Student: The target is archaeal V-type ATP synthase subunit D.

Target sequence: MSAERLEVHPTRLELIALRRRKTLAEGIADILQKDLEVLIFSLVEYRGKASILRTQLYDILTISYRKFIEAEMVSGSMKVKELALTTTPIEFDVETSTATGVLGIQFPSLKLIKQKENEQKLRLSLCDAPIQLEEAASKINNVMDAIVELASLTAAIRELLEVISLKRRQINRIQFKLIPQFNTTIEYIEYMLEEIEQQDAIRVRVLQRKRKERAEKSYETDSV

Starting minibinder: MKEQIIKVMRKAGFSERNIRRAIKHIEDQGDSQANYHRFLMHQLDVIFEGEDDWDEIVDKFIS

Predicted structure:
Amino acid sequence: MSAERLEVHPTRLELIALRRRKTLAEGIADILQKDLEVLIFSLVEYRGKASILRTQLYDILTISYRKFIEAEMVSGSMKVKELALTTTPIEFDVETSTATGVLGIQFPSLKLIKQKENEQKLRLSLCDAPIQLEEAASKINNVMDAIVELASLTAAIRELLEVISLKRRQINRIQFKLIPQFNTTIEYIEYMLEEIEQQDAIRVRVLQRKRKERAEKSYETDSV
Amino acid sequence: MKEQIIKVMRKAGFSERNIRRAIKHIEDQGDSQANYHRFLMHQLDVIFEGEDDWDEIVDKFIS
């Protein structure tokens, strides 16, 4: 990608100003790069936690489904339907809050709120319920906690990805657009100032030679 | 982050007075990483706009 030169006058003051701007931009890019590294480390950590939790959730659901199928095999699907219809539904609420994480990034934190009634209502009917169905129901109760925790991790991961993408674009803009523009402009001004100095040095030598020649002509005329 | 920003400002030629003014303003807003990051983004935006008066950059941030 070619660097576009900034249109500035080739003066010593402009050269100094450009060098200061370049130094500031380089410093800012370094800080952002260090921030990006911290964010990526956090992302890897959160993705690892989410992967573990997802595996745990899959295992719980697999076991619960097997126990449910076993209950249907022992009691028949009609009895299982009868028990489901006579069981009080479980009620959950989800509380949303804001957590402050790495580098002051705010992301949603979810918390499952279980009502006291749900704990009293989580039991299946005591009469004629197969033990496999009670085992499945027990395992399913743990699923809601895992689902809410996974949702919180997923929200944090999504927010981290968005911030990382933003910082990467900012760093790229500085490193591949702004700094090359400063470098090209600085090189241009350095070249122009060097050429001006060379032409001034030549002009001084020409004027000095002309003054010497006039003095010699004046001396030659007087001696006559 | 505070120390990093101070180092960058010194290297870029900000006066100690301007550095103290900027840091004091950030501390008055709440001495948090988010506020130092906001100042960093402000300086970057000003650089993209072409401003090269360090005194004015700090004055705009504080105002």

Tutor: All structures and binding changes here are computed predictions, not measurements.

Student: Is it true, as my colleague thinks, that the binder mutation H37W weakens binding relative to the starting design?

Tutor: Yes, predicted binding is far weaker. H37, in the binder's third helix, rests against target K167 and hydrogen-bonds to it. With tryptophan there is no reliable bound structure, perhaps because the larger ring cannot fit this polar contact.

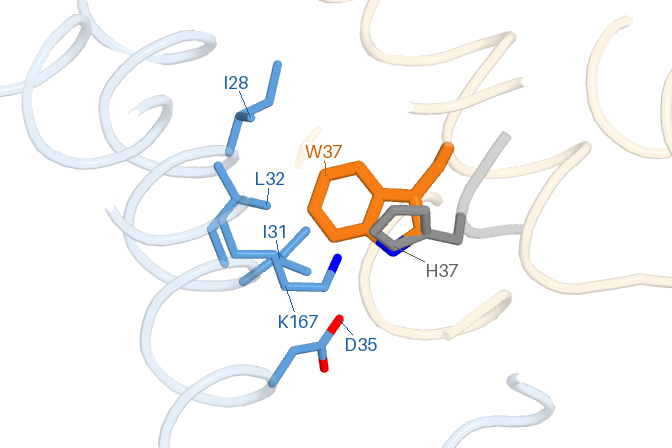
H37W is shown with the old side chain gray, the new one orange, and target I28, I31, L32, D35 and K167 blue. These views use one predicted model apiece and draw its polar contacts as dashes; the text goes by what most predictions agree on, which may be fewer bonds.

Student: Should H37K be avoided?

Tutor: Yes, modelled binding drops sharply, and the binder's placement becomes uncertain. Lysine cannot accept a hydrogen bond as histidine can, and its positive charge may repel target K167.

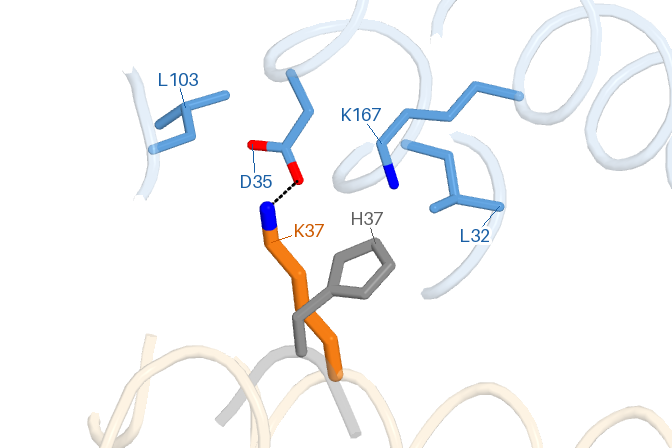
H37K is shown with target L32, D35, L103 and K167.

Student: Would H37M hurt the binder's grip?

Tutor: Yes, it is expected to weaken it, though less severely, again without a dependable pose. Methionine is flexible and uncharged, so bulk and repulsion seem only part of the story. All three replacements lack histidine's acceptor nitrogen.

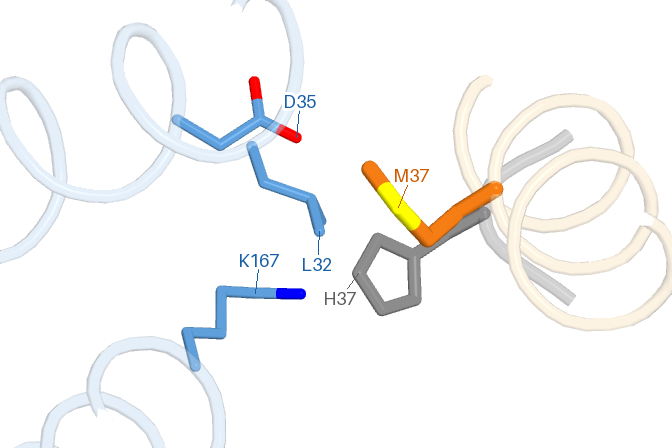
H37M is shown with target L32, D35 and K167.

Student: Does the design with Q4Y and E51Q bind more poorly than the running best?

Tutor: Yes, it is predicted to. Binder Q4, in the first helix, lies against target I31, while the binder's loop residue E51 only grazes target R21. The new design has no trustworthy pose, and neither mutation can be blamed alone.

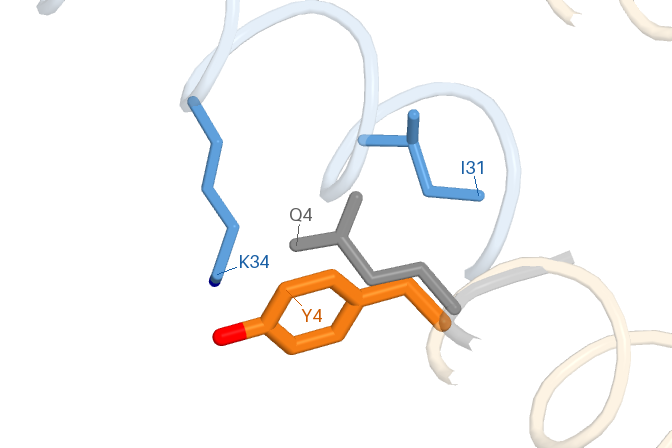
Q4Y is shown with target I31 and K34.

Student: Should I steer clear of D31G?

Tutor: No, it boosts predicted binding and becomes the running best. This binder loop position makes no lasting target contact with either residue. Elsewhere, binder I47 gains contact with target A25, and binder M41 loses target Q170. Glycine may ease the loop's turn and let the helices settle differently, but that is an inference.

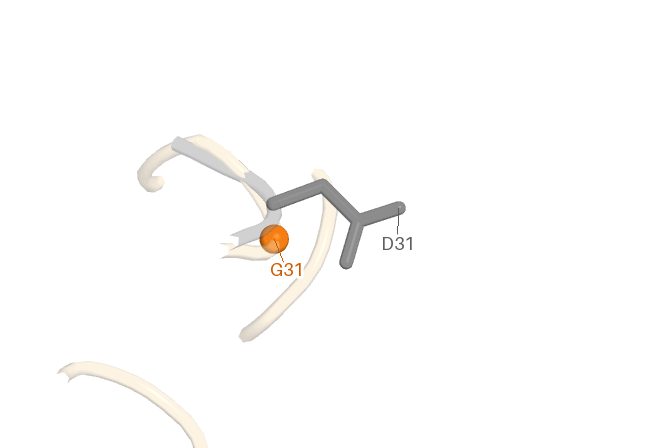
D31G is shown with no target residue near enough to draw.

Student: Would Q33Y's larger relative, Q33W, hurt the grip when paired with D52Y?

Tutor: Yes, the pair weakens computed binding. Binder position 33, in the third helix, touches target L103 before and after. In a binder loop, Y52 keeps the contact with target A17 and adds packing and a hydrogen bond to target R21, but binder L40 loses target L32. Added contacts evidently need not help, and either mutation could be responsible.

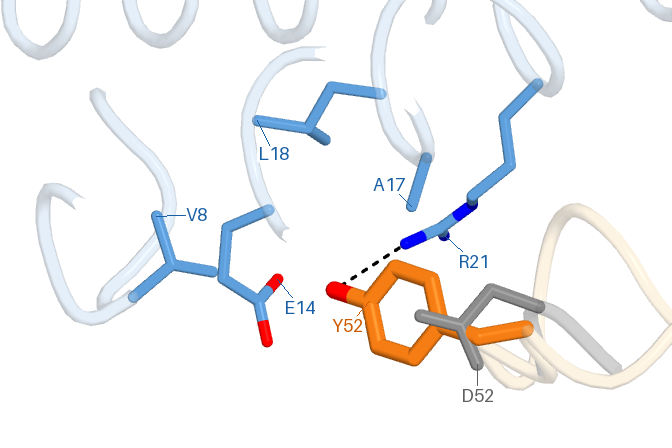
D52Y is shown with target residues including E14, A17 and R21.

Student: My colleague thinks Q33Y with L44V binds more poorly than the running best. Is that so?

Tutor: No, it is predicted to bind more strongly, and both mutations carry forward. Binder Y33 still meets target L103, but also lies against target D35 and hydrogen-bonds to it and to target K167. Tyrosine suits such a spot by offering both a ring and a hydroxyl. Along the same helix, V44 retains leucine's contacts with target I28 and I174.

Binder H37 gains a hydrogen bond to target Q170, binder M41 touches that residue again, and binder D45 forms a salt bridge with target R173. Binder L40 and F48 lose target L32 and R173, respectively. The new polar network plausibly helps, though the credit belongs to the pair.

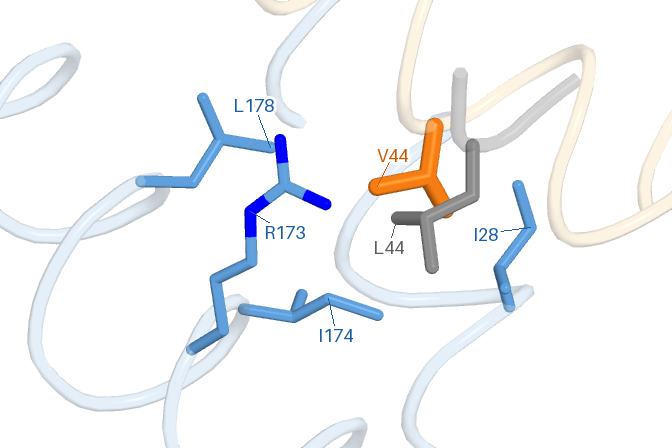
L44V is shown with target I28, R173, I174 and L178.

Student: Should W54R be avoided?

Tutor: Yes, predicted binding drops. W54, in the binder's fourth helix, lies across target R20, R21 and L24, whereas arginine only brushes the two arginines. Binder I47 also stops packing against target R21, although binder F48 regains target R173. A broad ring probably suits these long side chains better than another positive charge does.

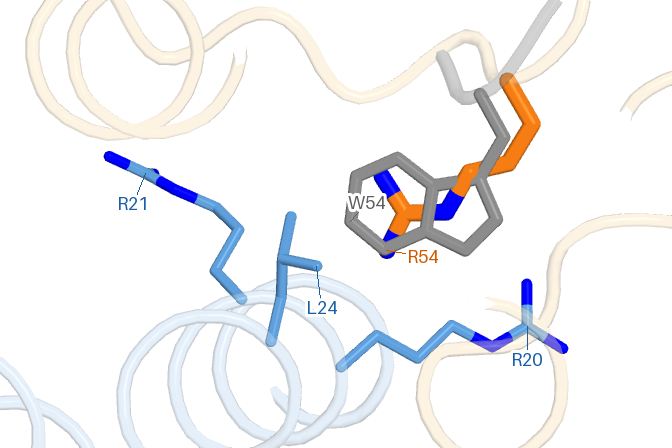
W54R is shown with target R20, R21 and L24.

Student: Would M41R loosen the binder's hold?

Tutor: Yes, greatly, according to the prediction. M41, in the binder's third helix, sits against target L32 and Q170; arginine loses the first and hardly reaches the second. The hydrogen bond from binder H37 to target Q170 and the salt bridge from binder D45 to target R173 also disappear. A charge seems poorly suited beside the target's leucine.

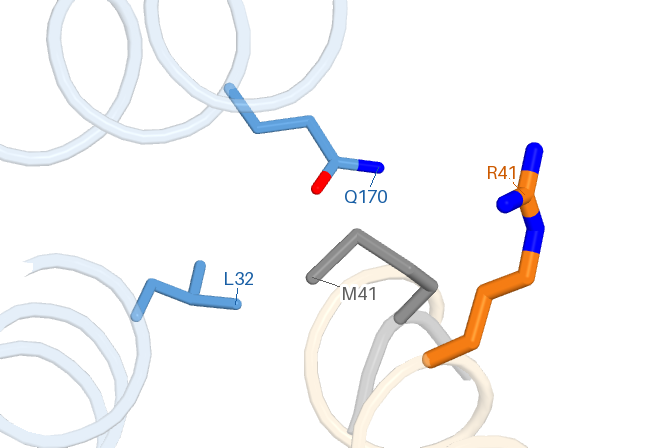
M41R is shown with target L32 and Q170.

Student: Is it true that M41V binds more poorly than the running best?

Tutor: Yes, modelled binding is far poorer. Valine also loses target L32 and scarcely meets target Q170, and binder H37 again loses its bond to that glutamine. Being nonpolar is apparently insufficient: the two replacements suggest a need for both length and neutrality.

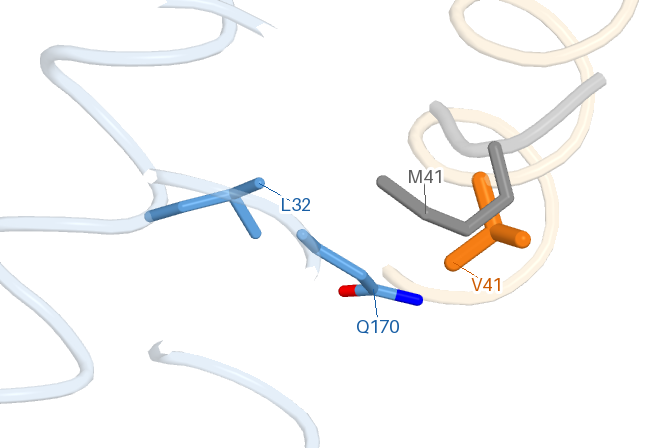
M41V is shown with target L32 and Q170.

Student: Is G50E one to avoid?

Tutor: Yes, computed binding falls steeply. This binder loop position only skims target R21 either way. Binder D52 gains a salt bridge to that arginine, while binder F48 loses target K177. These contacts do not explain so large a drop; the loop may need glycine's backbone freedom.

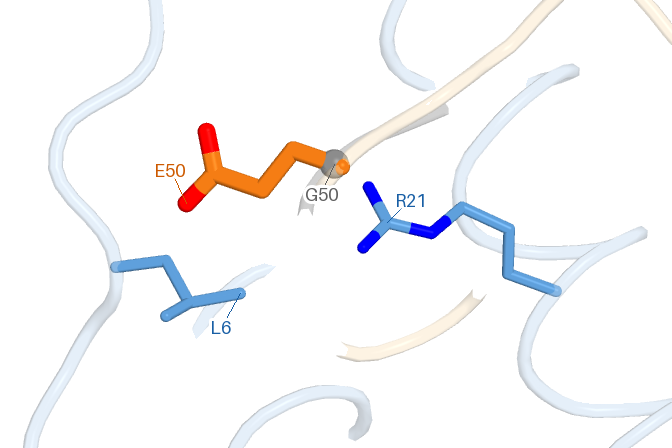
G50E is shown with target L6 and R21.

Student: Would Q4E with N18T hurt the grip?

Tutor: Yes, the pair is expected to weaken binding. Binder E4 keeps the contact with target I31 and adds a salt bridge to target K34. Position 18, in the binder's second helix, has no stable target contact before or after. The contacts leave the loss unexplained, and the mutations' effects cannot be separated.

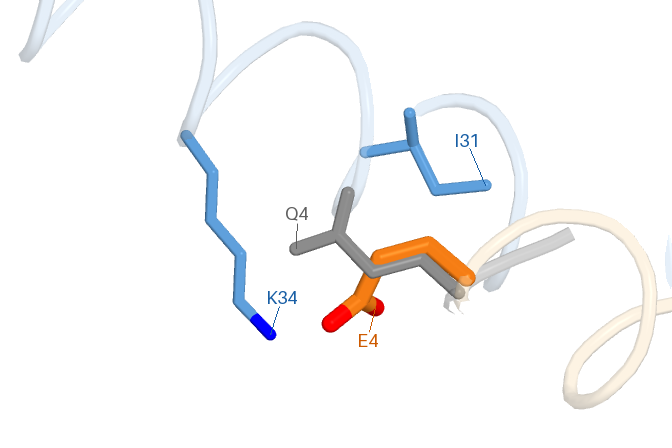
Q4E is shown with target I31 and K34.

Student: Does V44L with I47Q bind more poorly, as my colleague suspects?

Tutor: Yes, predicted binding is far weaker, with no convincing pose. In the running best, binder V44 touches target I28 and I174. Binder I47, also in the third helix, nestles among target R21, L24, A25 and L178, with a backbone hydrogen bond to the arginine. Polar glutamine probably suits that mostly oily patch badly. Earlier designs accommodate L44, which casts suspicion on I47Q without isolating it.

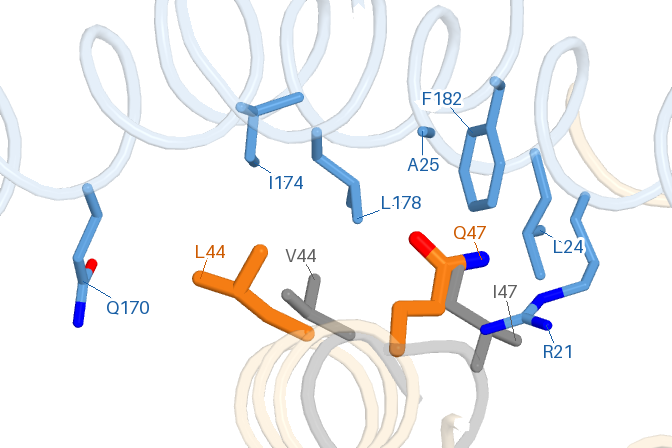
V44L and I47Q are shown with target residues including R21, L24, A25, I174 and L178.

Student: Should Q43K be avoided?

Tutor: Yes, modelled binding drops heavily. Q43, in the binder's third helix, leans on target L24 and I28, and lysine leaves the binding arrangement uncertain. Placing a charge against those nonpolar residues is likely to be costly.

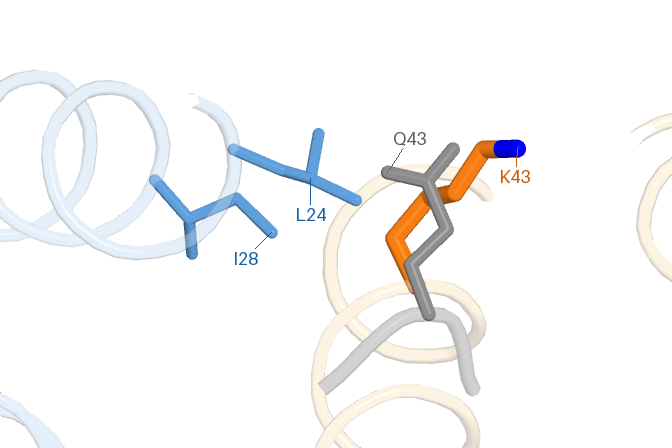
Q43K is shown with target L24 and I28.

Student: Would M1Y hurt the binder's hold on the target?

Tutor: Yes, it greatly weakens predicted binding. M1, at the binder's amino terminus, makes only glancing contact with target I31 and D35. Tyrosine settles against both and hydrogen-bonds to the aspartate, so the contacts do not account for the result.

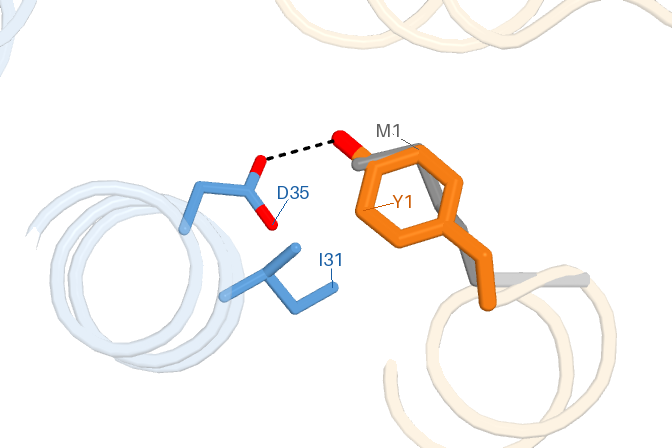
M1Y is shown with target I31 and D35.

Student: Is it true that F48E binds more poorly than the running best?

Tutor: No, it is predicted to bind more strongly and becomes the running best. F48, in the binder's third helix, rests on target K177 and L178. Glutamate keeps the leucine contact and forms salt bridges with target R173 and K177. Matching these positive charges appears to outweigh losing the ring and the contact between binder M41 and target L32.

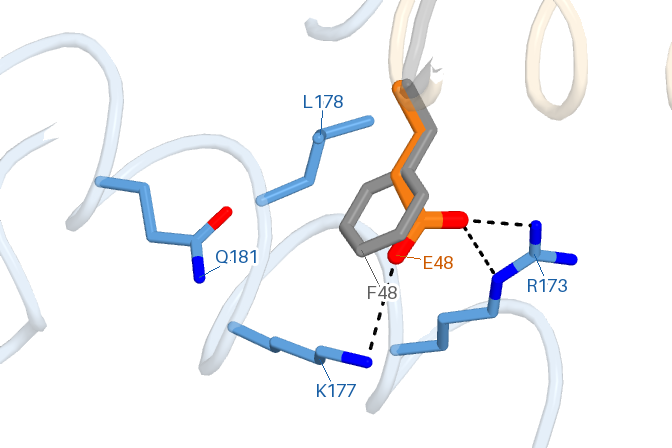
F48E is shown with target R173, K177, L178 and Q181.

Student: Which design is best overall?

Tutor: The one carrying D31G, Q33Y, L44V and F48E, which is predicted to bind far better than the start, with a confidently modelled interface.

Its sequence: MKEQIIKVMRKAGFSERNIRRAIKHIEDQGGSYANYHRFLMHQVDVIEEGEDDWDEIVDKFIS

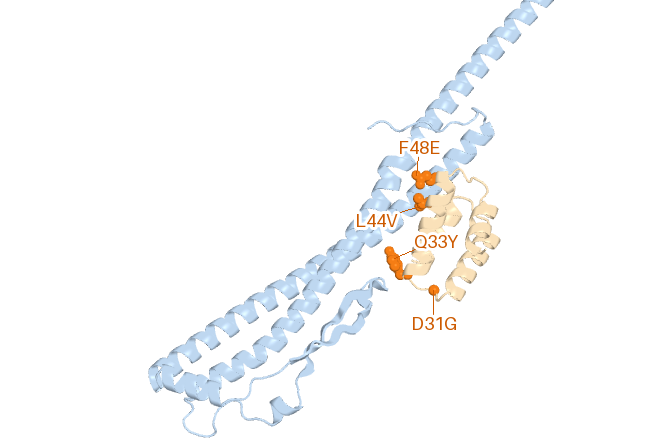
The whole complex is shown with the target pale blue, the binder pale orange, and side chains that differ from the start as orange spheres.

Student: What does this target want from a binder?

Tutor: The predictions favor a nonpolar center with matched polar edges, carried mainly by the binder's third helix. Binder L40, V44 and I47, with uncharged Q43, cover target L24, I28, I31, I174 and L178. Aromatic binder W54 covers target R20, R21 and L24, while binder Q4, V8, K11, A12 and F14 line the target helix from T23 to I31.

At the edges, they favor the binder's hydrogen-bonding Y33 and H37 facing target D35, K167 and Q170, with long, neutral M41 alongside. Acidic binder D45 and E48 complement target R173 and K177, and glycine is preferred at binder loop positions 31 and 50.

They disfavor replacing binder H37, shortening M41, putting tyrosine at position 1, adding positive charge at 41, 43 or 54, and probably making 47 polar. An extra hydrogen bond or salt bridge does not by itself ensure better predicted binding.